# Reading a Helical Binding Site Through Single Substitutions

A proline on a helix, with leucines close by, is the most distinctive feature of this site. It offers a binder a firm, greasy surface, and three side chains of the starting design already rest against it. The target is a DUF6538 domain-containing protein from Acetobacter pomorum, and the binder is a minibinder of 69 residues.

Target sequence: MGTDMLRLLGSHYHFRRTIPHVLLPLLGRTEISLSLQTNSKRVARERAAGLYARTEEFFSKAKVMYEDASPEDLRKLIALYQDIIRDTHRMIAIEDERVKAERTYEQAHGSTSTRCRA

Starting binder sequence: MPATMFARILGVFRRLVEATSSPRATRAYRRLARRYRRSPGLDVSELSDADWRDIAFLQREYRRARRAA

Folding the sequences together gives this model.
């Protein structure tokens, strides 16, 4: 699981993961690829680990359901996939706003915190 | 512009239809392709129950074609 899911593209790390071929007609693509919006390998590894776990759960569920999926099951599977992507982007945005707020406070009052946060 | 998820799925189904020449699969694909042409930015969340029935049928056909290969 290490860092083989990470690709540095320009200034930011990207998460990349091959989609099981049986799921090609469900998702329309052969791999997941999205920016982790960070140049820190440590932060990128943390974000990628969460994505790996969530996408592994999704692939396991989809492979089981795909064989006899009803139209409603397919709608639900695609919604679950889209939720993973949207939730990841939302969490990154929340973390970035927190870091921005900390920097603004530190510039105004001097740094009082050295804690790292994932 | 990156292709939408619906557009990507349609591309898979187009290749399936071209490979198998199934009349039923071709009709299902053409209905979905018409939906896309009328609204190219259509998100999968906006698809109707009938659209999902066509998708489900085409996915079963895809699986059948892979097993036959």
């Amino acid at each position: 699981m290490g860092t083989d899911m990470l690709r540095l593209l320009g200034s930011h790390y990207h998460f990349r993961r091959t989609i099981p071929h049986v799921l090609l007609p469900l998702l329309g693509r052969t791999e997941i690829s999205l920016s982790l919006q960070t140049n820190s390998k440590r932060v990128a590894r943390e974000r990628a680990a969460g994505l790996y776990a969530r996408t592994e759960e999704f692939f396991s569920k989809a492979k089981v359901m795909y064989e006899d999926a009803s139209p409603e099951d397919l709608r639900k599977l695609i919604a679950l996939y889209q939720d993973i992507i949207r939730d990841t982007h939302r969490m990154i945005a929340i973390e970035d706003e927190r870091v921005k707020a900390e920097r603004t406070y530190e510039q105004a009052h001097g740094s009082t915190s050295t804690r790292c946060r994932a | 512009m990156p292709a939408t998820m619906f557009a990507r799925i349609l591309g898979v189904f187009r290749r399936l239809v071209e490979a198998t020449s199934s009349p039923r699969a071709t009709r299902a694909y053409r209905r979905l392709a018409r939906r896309y042409r009328r609204s190219p930015g259509l998100d999968v969340s906006e698809l109707s129950d009938a659209d999902w029935r066509d998708i489900a049928f085409l996915q079963r056909e895809y699986r059948r074609a892979r097993r036959a290969a």

That proline is the target's Pro25. Around it lie the target's His21, Val22, Leu24, Leu26 and Leu27. A second target helix supplies Pro71, Leu74, Arg75, Ile78, Tyr81 and Gln82, and the loop before it holds Tyr66 and Glu67. The binder meets this surface mainly with its helices 1 and 3.

Every structure and every effect on binding described here is a structure model's reasonable guess, not a laboratory measurement. Each candidate is compared with the incumbent, the best design so far, and replaces it only by ranking higher.

## 1. R66K

What happens when Arg66, on the binder's helix 3, becomes lysine? The candidate ranks about level with the starting design, which stays the incumbent. Arg66 hydrogen-bonds to the target's His21 and rests against it, whereas Lys66 only grazes that histidine. The positive charge is kept and the hydrogen bond is lost, so the predicted interface probably does not lean heavily on that bond.

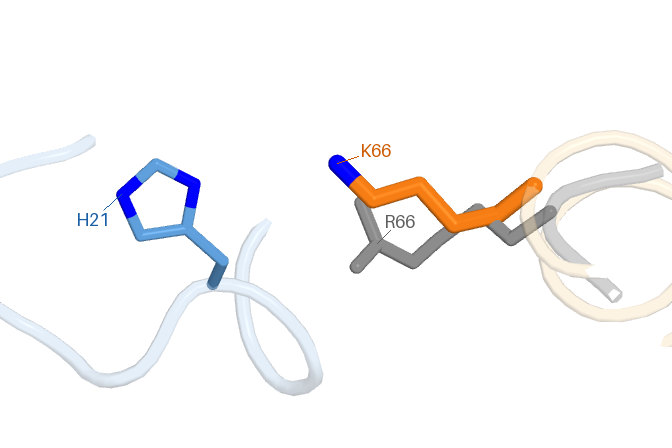
Close-up of R66K, with the old side chain in gray, the new one in orange and the target's His21 in blue. Here and below, any dashes link polar atoms that lie close in one sampled model; a bond that most other predictions lack is treated as absent in the text.

## 2. A56V/Y62P

Can helix 3 of the binder take a valine at position 56 together with a proline at position 62? The modelled interface deteriorates sharply, and the incumbent stays. Ala56 sits against the target's Pro71 and Tyr62 against Pro25, but the model cannot place either replacement with confidence. Proline generally fits poorly inside a helix, which may contribute, though the pair cannot show how much each substitution matters.

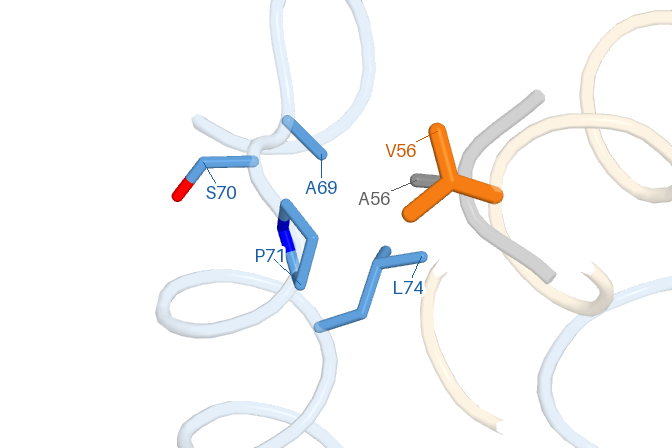
Close-up of A56V, with the target's Ala69, Ser70, Pro71 and Leu74.

## 3. S48M/R63M

What if two methionines come in, one replacing Ser48 in a binder loop and the other Arg63 on helix 3? The predicted effect is close to neutral, and the incumbent stays. Ser48 has only a marginal contact with the target's Arg75, and Met48 has no lasting one. Arg63 hydrogen-bonds to the backbone of the target's Tyr66 and Glu67, while Met63 just rests against Tyr66. Elsewhere, the binder's Phe13 gains contact with Pro25 as Gln59 loses its hydrogen bond to that residue's backbone. Gains and losses may roughly cancel, but the pair leaves the two substitutions unseparated.

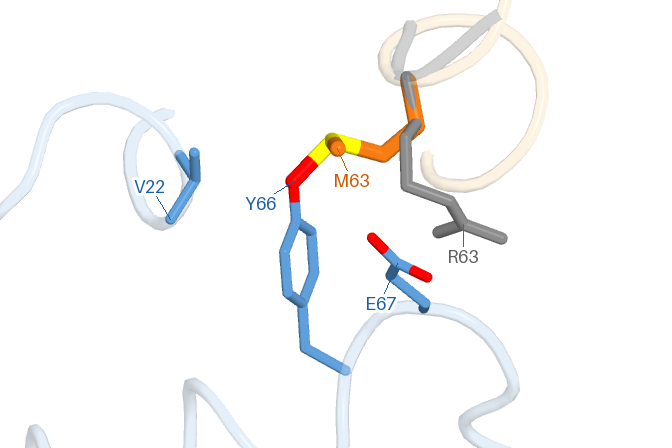
Close-up of R63M, with the target's Val22, Tyr66 and Glu67.

## 4. V44S

How does the site respond when Val44, in a binder loop, becomes serine? This candidate ranks far lower, so valine stays. Val44 rests against the target's Ile78. Ser44 gives up that contact and hydrogen-bonds to Gln82 instead. A likely reason is that a small polar side chain is a poor partner for the greasy isoleucine, and the new hydrogen bond does not make up for it.

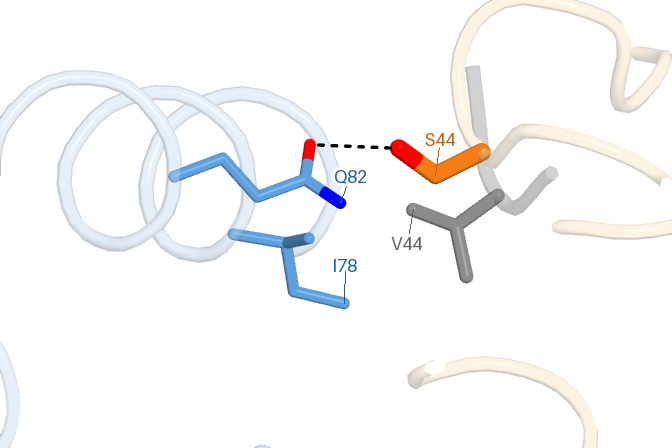
Close-up of V44S, with the target's Ile78 and Gln82.

## 5. A56L

Position 56 on helix 3 returns, this time alone: what does leucine do in place of alanine? The predicted effect is negative, and the incumbent keeps Ala56. Oddly, the new side chain touches more of the target. Ala56 meets only Pro71, while Leu56 reaches Ala69, Ser70, Pro71 and Leu74. The binder's Phe13 also gains contact with Pro25, but its Arg53 loses Pro71. Perhaps the bulkier side chain crowds a place that suits a small one.

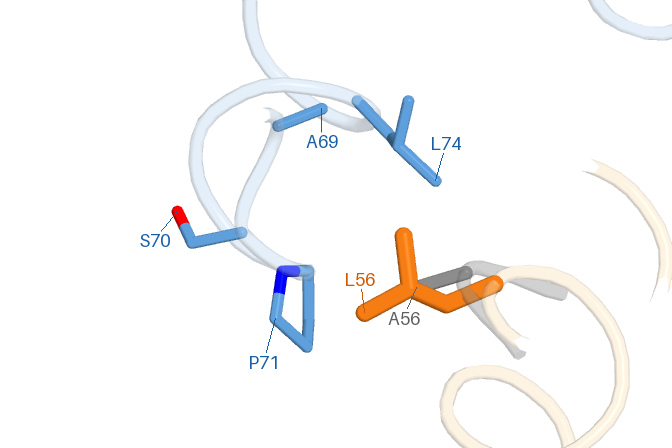
Close-up of A56L, with the target's Ala69, Ser70, Pro71 and Leu74.

## 6. W52K

Can a lysine stand in for Trp52 on helix 3? The modelled interface becomes much worse, and Trp52 stays. The tryptophan lies across the target's Pro71, Leu74, Arg75 and Ile78, a broad contact for one side chain. Lys52 has no reliable predicted position. It offers no aromatic surface and brings a positive charge near Arg75, which is probably a poor exchange on this patch.

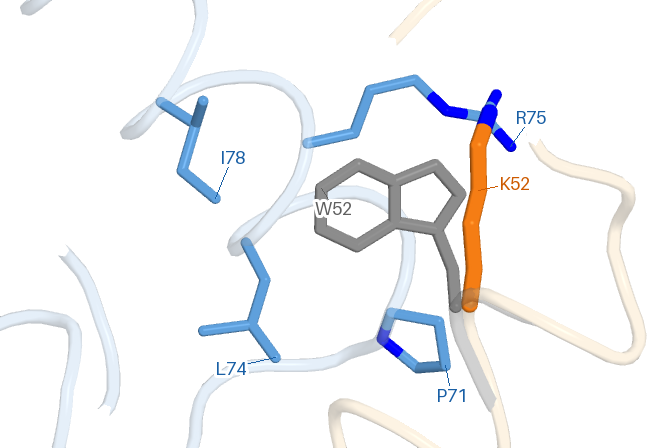
Close-up of W52K, with the variant laid onto the earlier design's pose and the target's Pro71, Leu74, Arg75 and Ile78 drawn.

## 7. I9F

What does phenylalanine do at position 9, on the binder's helix 1, where the incumbent has isoleucine? It ranks far lower, and Ile9 is kept. Ile9 rests against the target's Leu26, and the model is unsure where Phe9 goes. Both side chains are hydrophobic, so the larger aromatic ring is the more likely source of trouble.

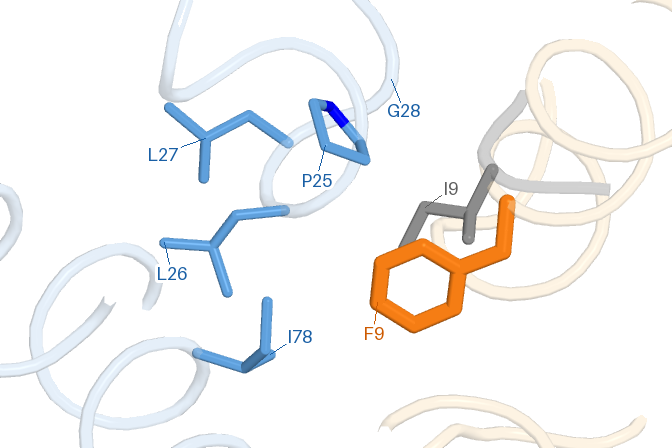
Close-up of I9F, with the target's Pro25, Leu26, Leu27, Gly28 and Ile78.

## 8. F13Y/Y62W

Two aromatic residues change to other aromatics: Phe13 on helix 1 to tyrosine, and Tyr62 on helix 3 to tryptophan. How does the pair fare? It ranks higher, and both substitutions are carried into a new incumbent. Phe13 makes only slight contact with the target's Pro25, while Tyr13 rests against it and hydrogen-bonds to its backbone. Tyr62 meets Pro25 alone, while Trp62 spreads over His21, Val22, Leu24 and Pro25. More aromatic surface and an added hydrogen bond plausibly help, but this result cannot divide the credit.

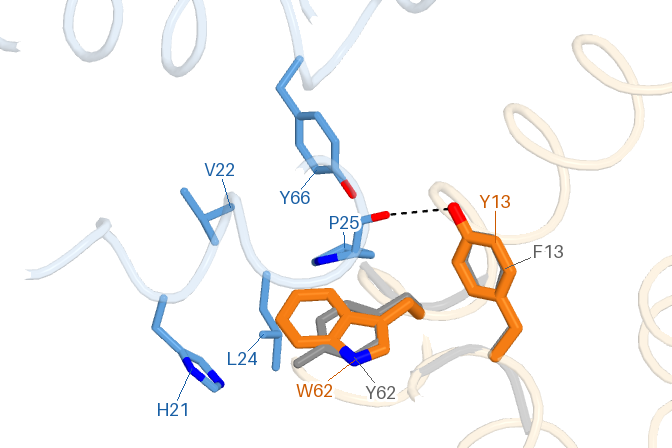
Close-up of Y62W and F13Y, with the target's His21, Val22, Leu24, Pro25 and Tyr66.

## 9. I55W

Would a tryptophan serve at position 55 of helix 3, in place of isoleucine? The predicted effect is strongly negative, and Ile55 stays. The isoleucine only brushes the target's Leu74, and the tryptophan cannot be placed confidently. The much larger side chain may simply not fit here.

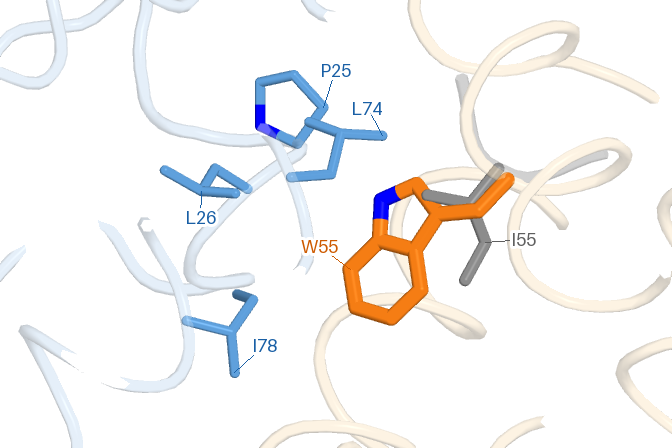
Close-up of I55W, with the target's Pro25, Leu26, Leu74 and Ile78.

## 10. D51E

Asp51 sits on helix 3 without a steady contact to the target. Does lengthening it to glutamate matter? The candidate ranks higher and becomes the incumbent, with Glu51 carried forward. Yet Glu51 has no steady target contact either, and two neighbors lose some: Val44 no longer rests against Ile78, nor Trp52 against Pro71. The negative charge is unchanged. The contacts do not explain this gain.

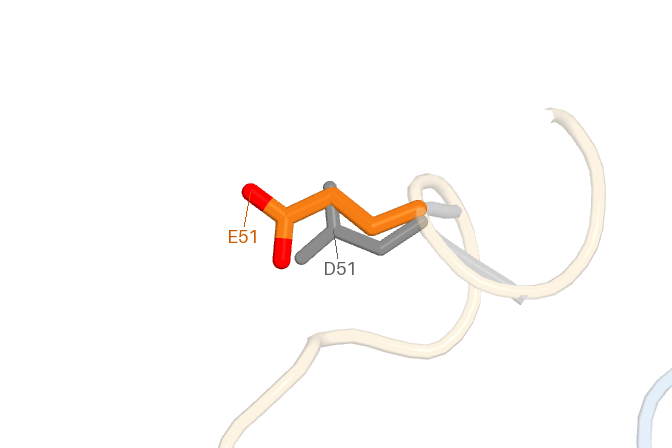
Close-up of D51E, where no target residue is close enough to be drawn.

## 11. I9M

Position 9 on helix 1 comes up again: how does methionine compare with isoleucine? The modelled interface deteriorates, though less than with phenylalanine, and Ile9 stays. In the current incumbent Ile9 sits against the target's Leu27, and Met9 shifts to Leu26. The binder's Gln59 gains a hydrogen bond to the backbone of Val22, and Arg66 gains one to His21. Against that, Arg8 loses Arg29, Val12 loses Leu24, and Tyr13 loses its hydrogen bond to the backbone of Pro25. Those losses may outweigh the gains.

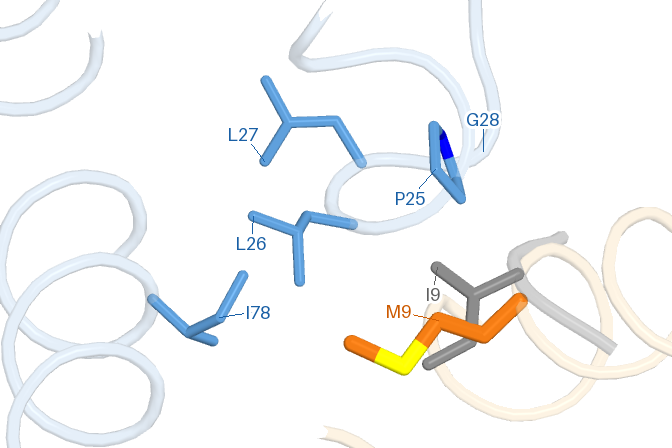
Close-up of I9M, with the target's Pro25, Leu26, Leu27, Gly28 and Ile78.

## 12. R8I/I55M

What if Arg8 on helix 1 becomes isoleucine while Ile55 on helix 3 becomes methionine? The pair ranks far lower, and neither substitution is kept. Arg8 lies against the target's Gly28 and Arg29, despite the like charge of that arginine, and Ile55 makes only light contact with Leu74. Neither new side chain has a trustworthy position. Removing the like charge does not rescue the candidate, but the pair does not reveal which substitution does the damage.

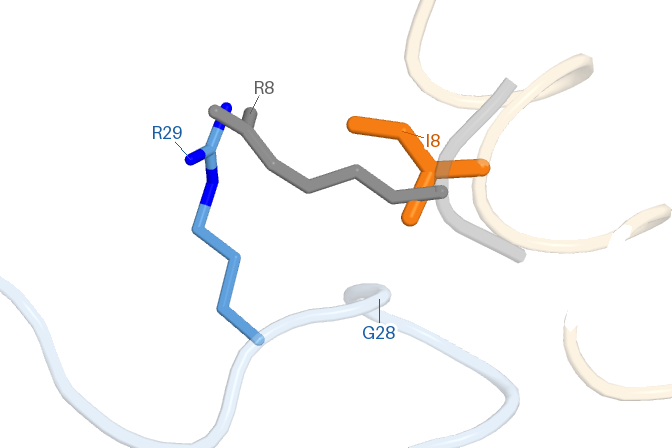
Close-up of R8I, with the target's Gly28 and Arg29.

## 13. Y13I

Tyr13 on helix 1 came in alongside another substitution. What happens when it alone becomes isoleucine? The candidate ranks lower, and Tyr13 stays. The tyrosine rests against the target's Pro25 and hydrogen-bonds to its backbone, while Ile13 has no steady target contact. Some neighbors pick up contacts: Met5 with Leu27, Ile9 with Leu26, Val12 with Gly28. Others go: Ile9 leaves Leu27, and Gln59 leaves Leu26 and Leu74. Isoleucine's side chain cannot hydrogen-bond, which probably accounts for part of the drop.

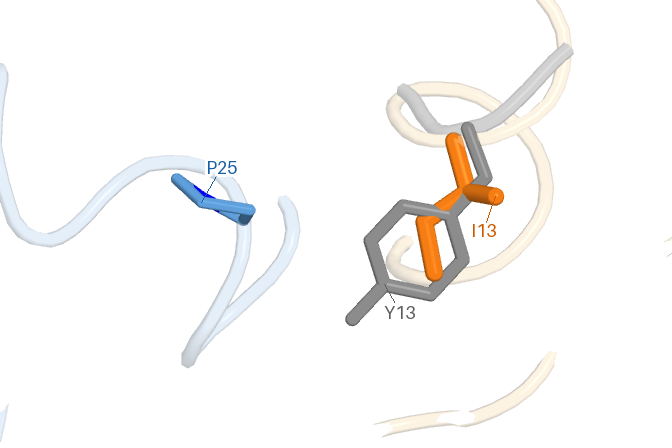
Close-up of Y13I, with the target's Pro25.

## 14. M5Q/Y13W

Helix 1 now takes two substitutions, glutamine for Met5 and tryptophan for Tyr13. Do they suit the site? The modelled interface is much worse, and the incumbent is unchanged. Met5 touches the target's Ile78 and Tyr81, while Gln5 keeps only Tyr81. Trp13 still rests against Pro25 but lacks tyrosine's hydrogen bond to its backbone. Ile9 gains Leu26. Either loss could matter, and the pair does not separate them.

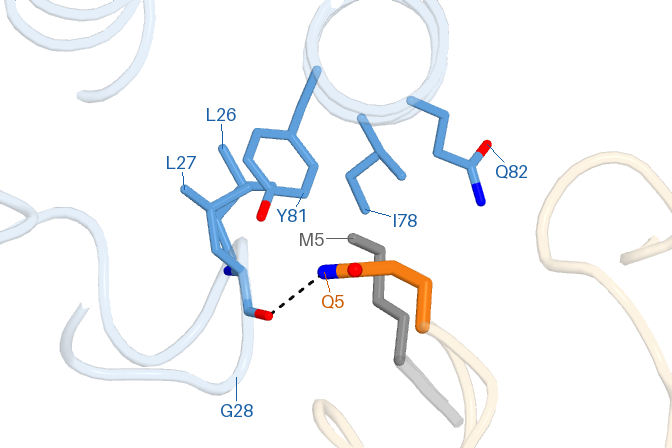
Close-up of M5Q, with the target's Leu26, Leu27, Gly28, Ile78, Tyr81 and Gln82.

## 15. Y13V

And valine at position 13, again in place of tyrosine? The predicted effect is strongly negative, a bigger drop than with isoleucine, and Tyr13 remains. Val13 likewise has no steady contact with the target, so both the hydrogen bond to the backbone of Pro25 and the contact with that proline disappear. Met5 gains Leu27, Ile9 trades Leu27 for Leu26, Val12 gains Gly28, and Gln59 loses Leu26. Like isoleucine, valine has no polar group to offer, and it is smaller still.

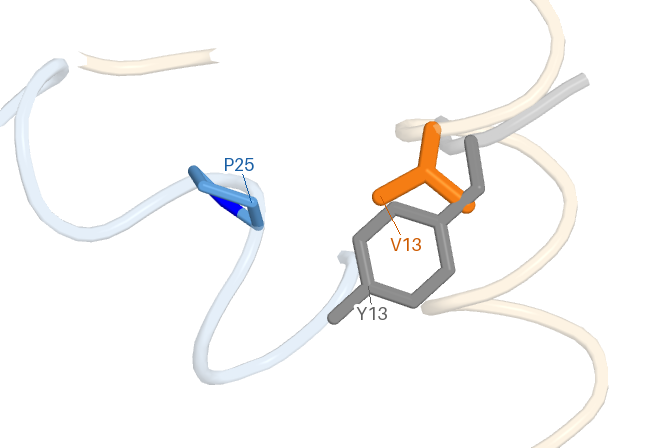
Close-up of Y13V, with the target's Pro25.

## 16. M5L/Q59L

Can leucine serve at both position 5 on helix 1, in place of methionine, and position 59 on helix 3, in place of glutamine? The candidate ranks about even with the incumbent, which stays. Met5 touches the target's Ile78 and Tyr81, while Leu5 turns to Leu27 and Gln82. Gln59 hydrogen-bonds to the backbone of Pro25 and rests against Pro25, Leu26 and Leu74. Leu59 keeps those three neighbors and adds Tyr66, but loses the hydrogen bond. Extra greasy contact may offset that loss, though the two substitutions remain entangled.

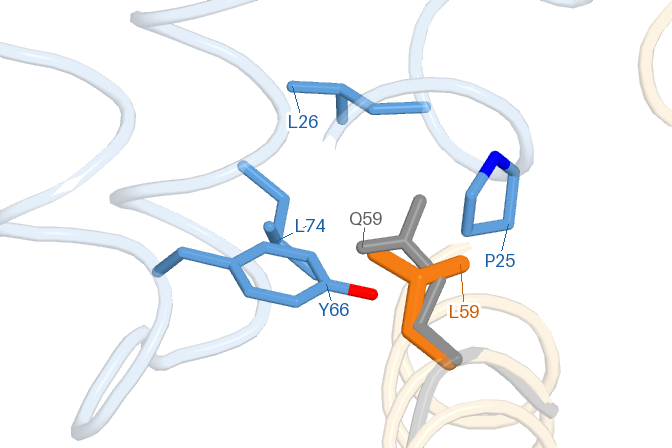
Close-up of Q59L, with the target's Pro25, Leu26, Tyr66 and Leu74.

## 17. V12F

What does a phenylalanine do in place of Val12 on helix 1? It ranks far lower, and Val12 stays. The residue's own contacts are the same before and after, the target's Leu24 and Pro25. The changes are next door: Arg8 loses Arg29, Ile9 loses Leu27, and Tyr13 no longer rests against Pro25. The larger side chain may be pushing its neighbors out of place.

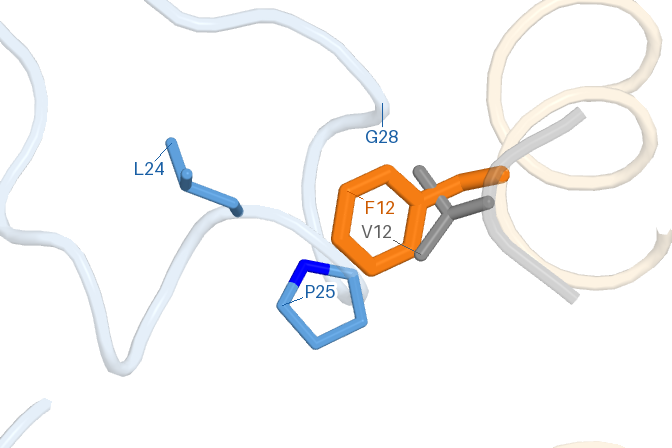
Close-up of V12F, with the target's Leu24, Pro25 and Gly28.

## 18. Q59Y

Position 59 on helix 3 now changes alone, from glutamine to tyrosine. Where does it land? It ranks higher and becomes the incumbent. Tyr59 still rests against the target's Pro25, Leu26 and Leu74, but its hydrogen bond moves from the backbone of Pro25 to that of Val22. On helix 1, Met5 gains Leu27, and Ile9 gains Pro25 and Leu26. Tyrosine probably suits the spot by pairing an aromatic ring with a polar group.

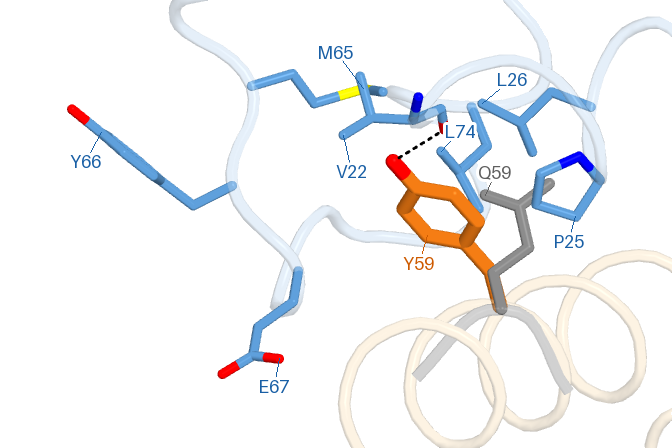
Close-up of Q59Y, with the target's Val22, Pro25, Leu26, Met65, Tyr66, Glu67 and Leu74.

## The best design and what this target wants

The last incumbent is the overall best. It carries F13Y, D51E, Q59Y and Y62W, and it ranks far above the starting design, with a confidently predicted interface.

Final binder sequence: MPATMFARILGVYRRLVEATSSPRATRAYRRLARRYRRSPGLDVSELSDAEWRDIAFLYREWRRARRAA

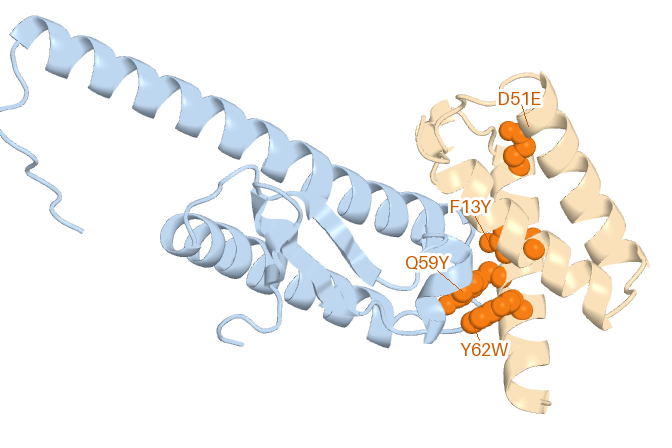
The whole final complex, with the target in pale blue, the binder in pale orange and the side chains that differ from the start as orange spheres.

The predictions favor a binder that surrounds Pro25 with aromatic side chains that can also hydrogen-bond. Tyrosine is the best choice tried at position 13, where isoleucine and valine alone both rank lower. Tyrosine also beats glutamine at position 59. Tryptophan at 62 looks favorable, but it arrived together with Tyr13, so its own share is unknown.

On the second target helix, they favor a broad aromatic at position 52, lying against Leu74, Arg75 and Ile78, and they disfavor lysine there. Valine is preferred to serine at position 44, although its contact with Ile78 is lost in a candidate that still ranks higher, so that contact alone may not be the reason.

Size matters where the helices come close. Position 9 favors isoleucine over methionine or phenylalanine, position 12 favors valine over phenylalanine, and position 56 favors alanine over leucine. Tryptophan at 55 is best avoided, while methionine there was tried only alongside R8I.

Positions 63 and 66 look more forgiving, though R63M was tested only with a partner. The binder's Asp49 and Arg67 form predicted salt bridges with the target's Arg75 and Glu67. Neither was varied, so keeping them is sensible but untested. The gain from D51E remains unexplained, a reminder that visible contacts do not account for everything in a predicted ranking.